The target is a nonstructural protein from Microviridae sp., or possibly one domain of it. The binder is a nanobody, whose binding loops are called CDRs.

Target sequence: MQKVICSVRDITANVYSNPFTSQNVQTAMRDFAHACRDEASQLFKNPEDFQLFQLGTFDDDLGVIVGSEPKLVANATQFSLSKGE

Starting nanobody: QVQLVESGGGLVQAGGSLRLSCAASGSIPSSYRMGWYRQAPGKQRELVAAINQFGFTNYADSVKGRFTISRDNAKNTVYLQMNSLKPGDTAVYYCNLKELSDDDDVHYWGQGTQVTVSS

Predicted structure:
Amino acid sequence: MQKVICSVRDITANVYSNPFTSQNVQTAMRDFAHACRDEASQLFKNPEDFQLFQLGTFDDDLGVIVGSEPKLVANATQFSLSKGE
Amino acid sequence: QVQLVESGGGLVQAGGSLRLSCAASGSIPSSYRMGWYRQAPGKQRELVAAINQFGFTNYADSVKGRFTISRDNAKNTVYLQMNSLKPGDTAVYYCNLKELSDDDDVHYWGQGTQVTVSS
Repeated sequence: MQKVICSVRDITANVYSNPFTSQNVQTAMRDFAHACRDEASQLFKNPEDFQLFQLGTFDDDLGVIVGSEPKLVANATQFSLSKGE
Repeated sequence: QVQLVESGGGLVQAGGSLRLSCAASGSIPSSYRMGWYRQAPGKQRELVAAINQFGFTNYADSVKGRFTISRDNAKNTVYLQMNSLKPGDTAVYYCNLKELSDDDDVHYWGQGTQVTVSS
């Protein structure tokens, strides 16, 4: 099965999180959005600083990783319901 | 459906260090974050440190620079390294897993581990 490899970028620190796999981009985005709504998360407190990227794919039958240039999937500000009311 | 097991509490002199561990098992949700709360007698339970699935951390102001939360990705285990302990850090420390969803958040709690800091 081919999974996506993603990472969350901290713009201010100019660093990507350790990469993680998700079943697909939609699952990665859902988990990211949930973290953006968690009050104890930096993604909630400083949404301007965080972005979700896809970095590549992972085939779990073949053990093969295929990387690509980081592709922006979402900005944390897209999921900040309590911001800018 | 999620079980949390804490370890590492105890009695320590002021200025000392302790390391707490919390292992999560069972049906781990797809969206979650973990953290440590503490409660001293007669006080409200307070968040001490949190770490999300992506590894980003958050700390209470009272512990910044002294406590470090970390996670072992392979074992669903979080650690709280507590340095430069003060008598005011004396409390029962609870491991927490918060299941994140579009609906209601669900909290799972450990049984708690006592940390006592003597002066």

The site spans helical residues such as His34, Ala35 and Leu43, the strand residues Val8, Phe20 and Phe50, and a loop from Asp38 to Ser41. Numbering is sequential along each chain and follows no antibody scheme. All structures and changes in binding here are computed, not measured. Each variant mutates the nanobody's working design, the best so far, and is compared with it.

## Variant 1: position 52

Q: What does N52M, in CDR2, do to the starting design?

A: Predicted binding is greatly reduced. Asn52 only grazes the target's Ala35, Ser41 and Leu43, whereas Met52 rests against Ala35 and Ser41. However, the binder's Ser31 loses target His34, and its Phe54 loses target Asp31. The longer side chain may shift the neighbouring loops.

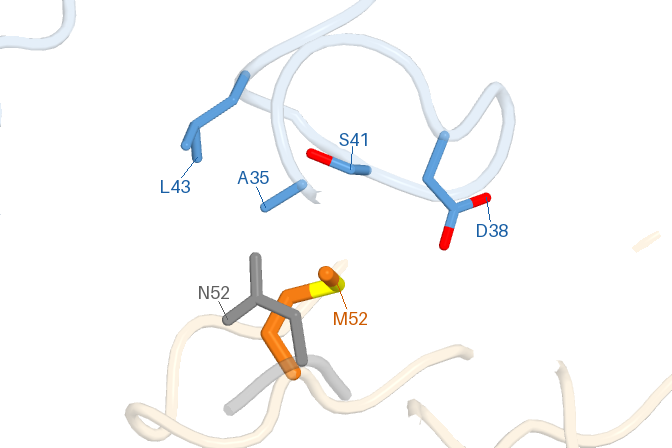
N52M near Ala35, Asp38, Ser41 and Leu43, with the old side chain gray, the new one orange and target residues blue. Throughout, dashed lines are the polar contacts of just the one model drawn; the discussion ignores those that don't recur across predictions.

## Variant 2: positions 52, 58 and 106

Q: What if N52M comes with N58T in CDR2 and V106I in CDR3?

A: Again the modelled interface deteriorates sharply. Met52 sits as before, and the binder's Ser31 again loses target His34. Thr58 keeps Asn58's hydrogen bond to the target's Ala40 backbone but drops the one to Lys45. Position 106 makes no steady contact.

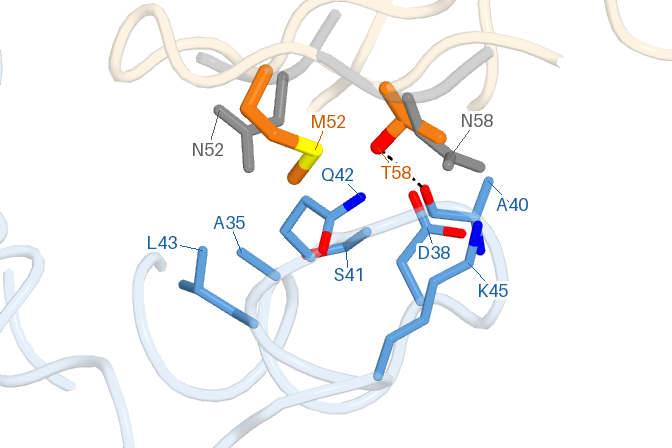
N58T and N52M near target Ala35, Ala40, Ser41 and Lys45.

## Variant 3: CDR2 and CDR3

Q: How do G55F, F56Q, K98V and L100Y fare together?

A: This variant is expected to be a weaker binder. Phe55 reaches target Asn18, and Tyr100 adds a hydrogen bond to target Asp38. But Val98 cannot form lysine's salt bridge to Asp38, and polar Gln56 keeps only Leu43 and Phe50 of the target patch that Phe56 covers. The binder's Ser31 also loses its contacts. No single mutation can be blamed.

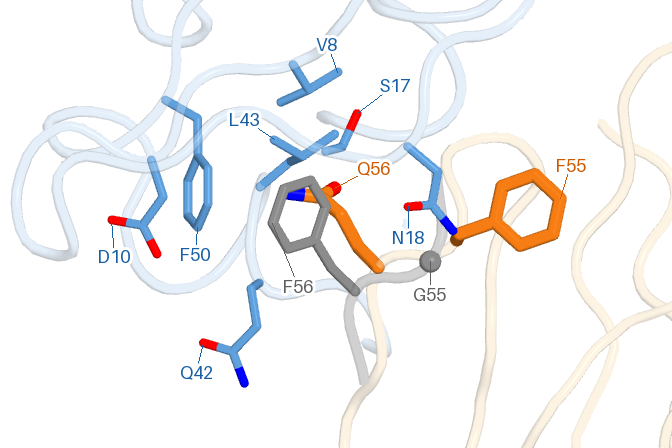
F56Q and G55F near target Val8, Asn18, Leu43 and Phe50.

## Variant 4: position 106

Q: What happens with V106I alone?

A: Predicted binding is essentially unchanged. Neither valine nor isoleucine here touches the target steadily, so the extra carbon probably has little to act on. The starting sequence remains the working design.

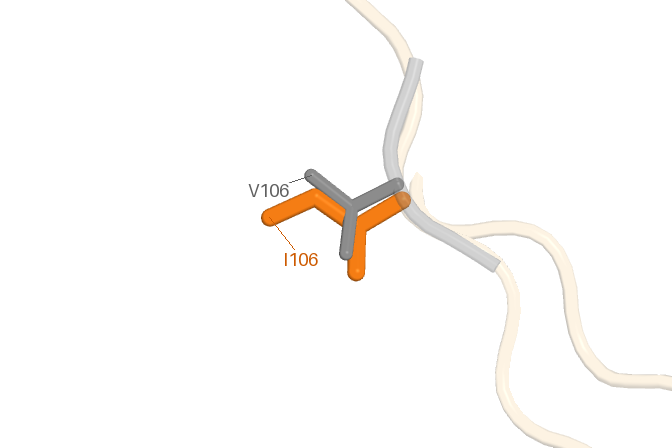
V106I, with no target residue close enough to be drawn.

## Variant 5: CDR1 and CDR2

Q: What about P29S, in CDR1, alongside N52M and N58T?

A: Predicted affinity is much lower. The nanobody has no reliable placement on the target, so new contacts cannot be read. Pro29 makes no steady contact, though replacing its rigid ring could loosen CDR1.

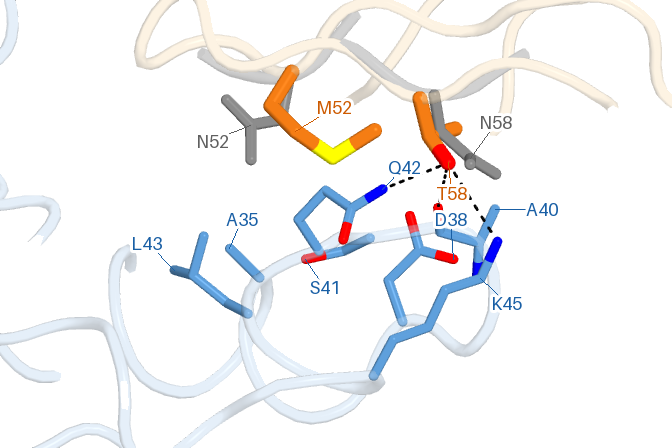
N58T and N52M with target Ala35, Ala40, Gln42 and Lys45.

## Variant 6: all three loops

Q: How does the design respond to R33M, F56M, N58E and S101Q?

A: The modelled interface deteriorates badly, leaving no trustworthy pose. Neutral methionine cannot replace Arg33's salt bridge to target Asp38. The aromatic ring at binder position 56 and the hydrogen-bonding Asn58 go too, so several anchors may be failing together.

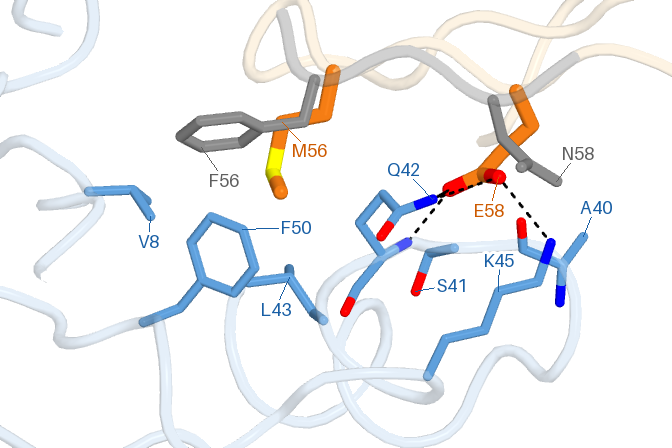
F56M and N58E with target Val8, Leu43, Lys45 and Phe50.

## Variant 7: positions 33, 56, 100 and 102

Q: What follows from R33Y, F56Y, L100I and D102E?

A: A far weaker binder is expected, and its placement is uncertain. Three mutations look conservative, but all four alter contact residues. The binder's Arg33 pairs with target Asp38, and its Asp102 with target His34 and Arg37. Such polar contacts depend on charge and reach, though the culprit is unknown.

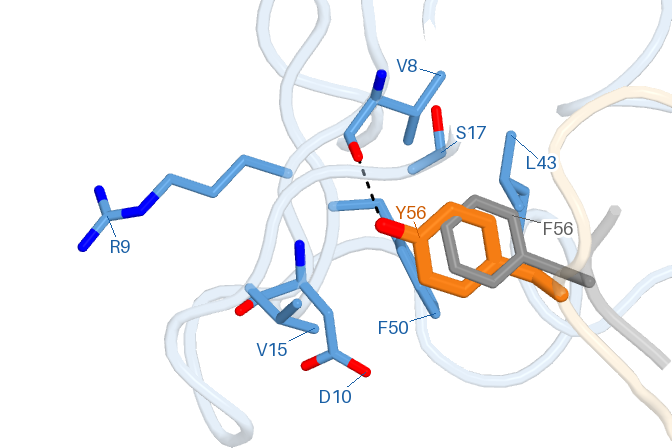
F56Y with target Val8, Ser17, Leu43 and Phe50.

## Variant 8: positions 58, 106 and 107

Q: What do N58T, V106I and H107D do together?

A: Predicted binding is improved, and this becomes the working design. Thr58 holds the target's Ala40 backbone, and the binder's Arg33 now leans on Ala40. Yet Thr58 lacks the bond to target Lys45, the binder's Lys98 loses its salt bridge, and positions 106 and 107 stay off the target. The contacts do not readily explain the gain.

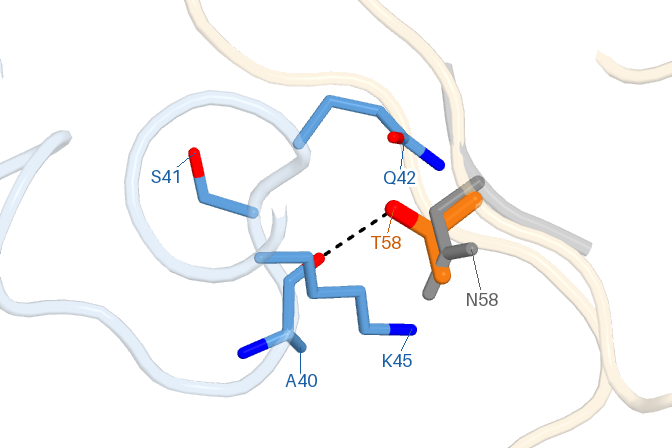
N58T near target Ala40, Ser41, Gln42 and Lys45.

## Variant 9: position 58

Q: What is the effect of T58G?

A: Predicted affinity is lower. Glycine loses threonine's hydrogen bond to the target's Ala40 backbone, and a new bond from binder Ser30 to target Asp31 does not compensate. This position seems to need a side chain that can engage the target's backbone.

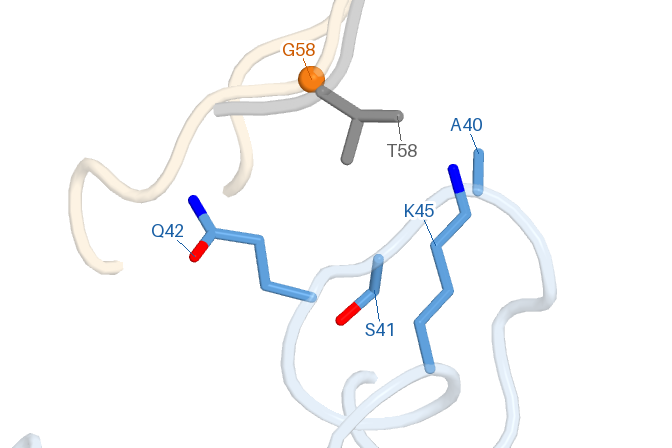
T58G near target Ala40, Ser41, Gln42 and Lys45.

## Variant 10: positions 29, 52, 53 and 98

Q: How does the working design take P29S, N52M, Q53S and K98R?

A: The modelled interface improves, and all four mutations are carried forward. Where Lys98 has no steady contact, Arg98 forms salt bridges with target Asp38 and Glu39, a job suited to its long reach and broad charged tip. Met52 rests on target Ala35, while Ser29 and Ser53 make no steady contact. The binder's Thr58 now bonds to the target's Gln42 backbone, and its framework Leu47 meets Ala40, although its Ser31 loses some contacts.

Arg98 is a plausible contributor, but is not tested alone. Met52, costly in the starting design, is evidently acceptable in this company.

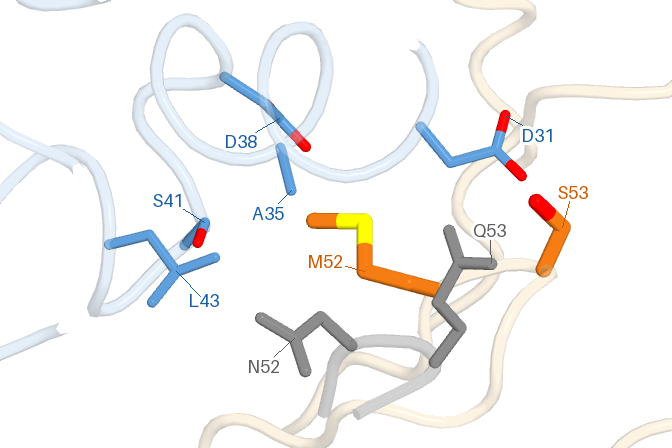
N52M and Q53S near target Asp31, Ala35, Asp38 and Ser41.

## Variant 11: positions 52, 58 and 98

Q: What comes of M52Y with the reversions T58N and R98K?

A: Predicted binding is reduced. Tyr52 gains a hydrogen bond to target Asp38, and Asn58 bonds to the backbone of Ala40 and Gln42. However, Lys98 only brushes Asp38, and the binder's Phe56 loses target Phe50. The added hydrogen bonds apparently cannot offset the lost salt bridges and packing.

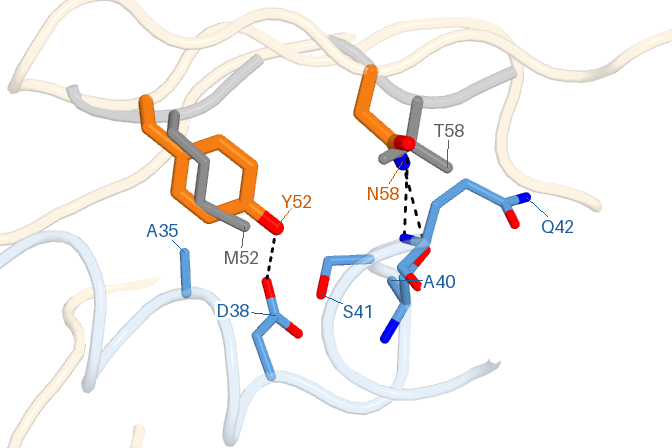
T58N and M52Y near target Ala35, Asp38, Ala40 and Gln42.

## Variant 12: positions 54, 59, 98 and 103

Q: Where do F54Y, Y59Q, R98K and D103Y lead?

A: Predicted affinity is far lower, with no dependable pose. Phe54 lies against the target's Phe20, Asp31, Phe32 and Ala35, a largely nonpolar pocket where an added hydroxyl may fit poorly. Arg98 is also removed, which clouds the cause. The binder's Tyr59 and Asp103 make only marginal contact beforehand.

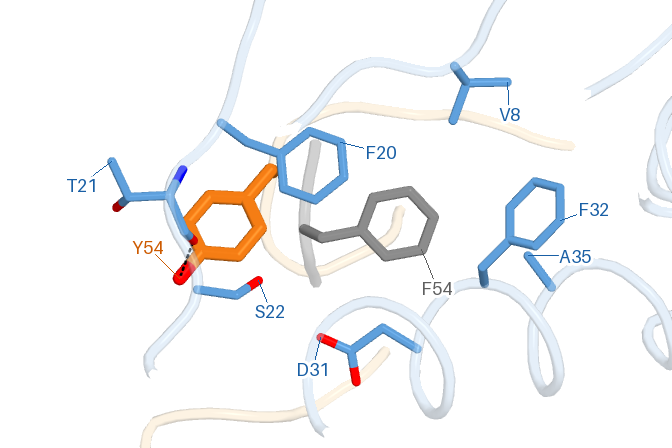
F54Y with target Phe20, Asp31, Phe32 and Ala35.

## Variant 13: position 100

Q: What does L100I do by itself?

A: It is expected to make a much weaker binder. Leu100 lies against target His34 and Asp38, while Ile100 keeps only His34. The two are isomers, but isoleucine branches closer to the backbone, which may spoil the fit along this surface.

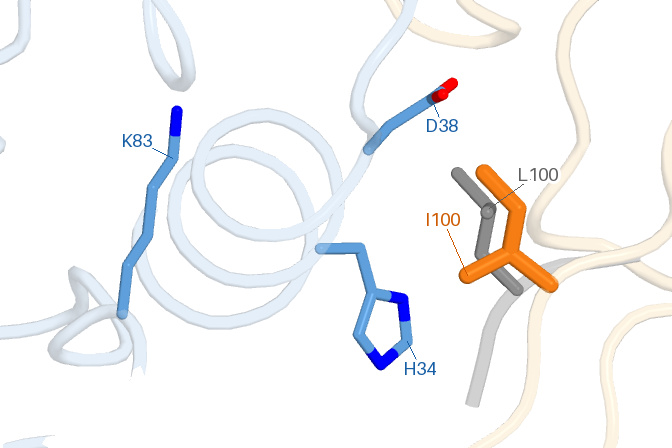
L100I near target His34, Asp38 and Lys83.

## Variant 14: position 58

Q: How does T58S fare?

A: Predicted binding is improved, and Ser58 joins the working design. Like threonine, it touches target Ser41 and Gln42 and hydrogen-bonds to the Gln42 backbone. The backbone of the binder's Tyr59 now bonds to Gln42 too. Shedding the methyl group may let the chains settle closer while keeping the hydroxyl that glycine lacks.

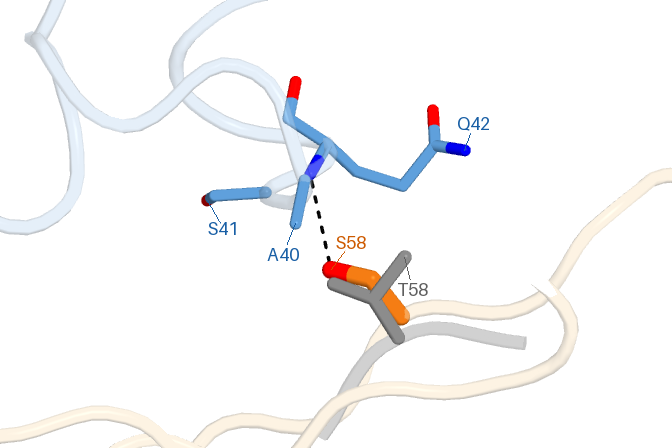
T58S near target Ala40, Ser41 and Gln42.

## Variant 15: position 56

Q: What happens with F56G?

A: The modelled interface deteriorates severely, and no credible pose remains. Phe56 covers the target's nonpolar Val8, Leu43 and Phe50. Glycine offers no side chain to bury there and adds flexibility, which suggests that the ring is a main anchor.

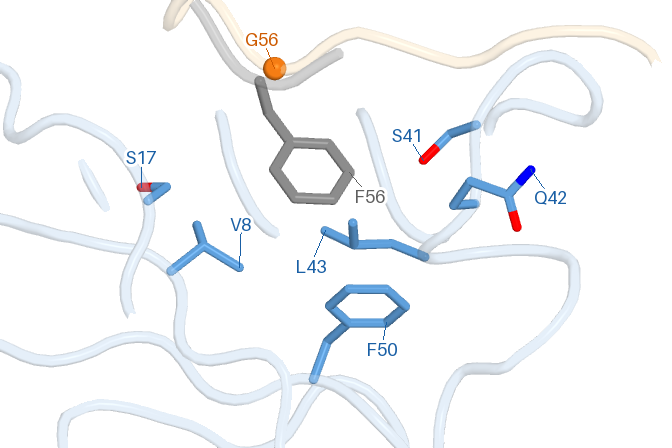
F56G with target Val8, Leu43 and Phe50.

## Variant 16: positions 31, 50, 54 and 103

Q: What is the result of S31F, A50W, F54Y and D103E?

A: Predicted binding is greatly reduced, and the nanobody cannot be placed with confidence. Phe31 cannot make serine's hydrogen bond to target His34, bulky Trp50 may crowd target Ala40, and Tyr54 again brings a hydroxyl to a nonpolar pocket. Their effects cannot be separated.

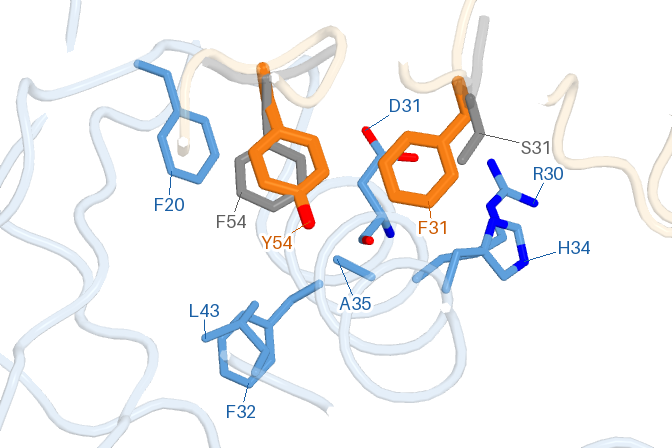
F54Y and S31F, with the variant laid onto the earlier design's pose, near target Phe20, Asp31, Phe32 and His34.

## What this target wants

The best design is variant 14, carrying P29S, N52M, Q53S, N58S, K98R, V106I and H107D. Its modelled interface is confident, and it is expected to be a far stronger binder than the start.

Final sequence: QVQLVESGGGLVQAGGSLRLSCAASGSISSSYRMGWYRQAPGKQRELVAAIMSFGFTSYADSVKGRFTISRDNAKNTVYLQMNSLKPGDTAVYYCNLRELSDDDDIDYWGQGTQVTVSS

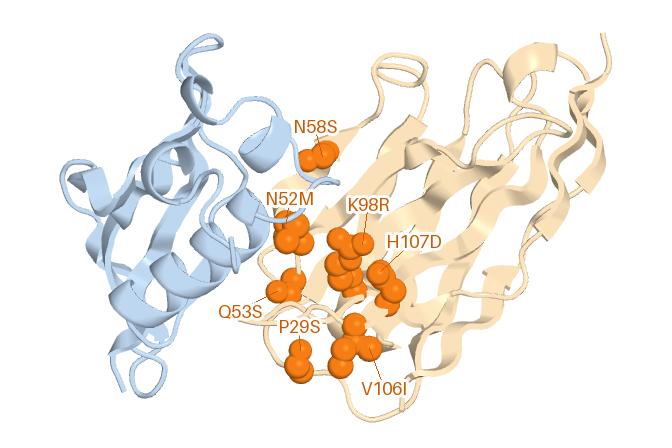
The final complex, with the target pale blue, the binder pale orange and side chains that differ from the start as orange spheres.

The predictions favor nonpolar rings in CDR2: Phe54 against the target's Phe20, Phe32 and Ala35, and Phe56 against its Val8, Leu43 and Phe50. They favor positive charge facing the target's acidic loop, with binder Arg33 on Asp38 and binder Arg98 on Asp38 and Glu39. Position 58 does best with a small hydrogen-bonding side chain beside the target's Gln42 backbone. Around target His34, the binder keeps a small polar Ser31, a snug Leu100 and an acidic Asp102, which also pairs with target Arg37.

The clearest things to avoid, each tested alone, are glycine at 56 or 58 and isoleucine at 100. Methionine at 52 depends on its context. Tyrosine at 54 and the loss of Arg33 or Arg98 also look unfavorable in the predictions, though they appear only alongside other mutations.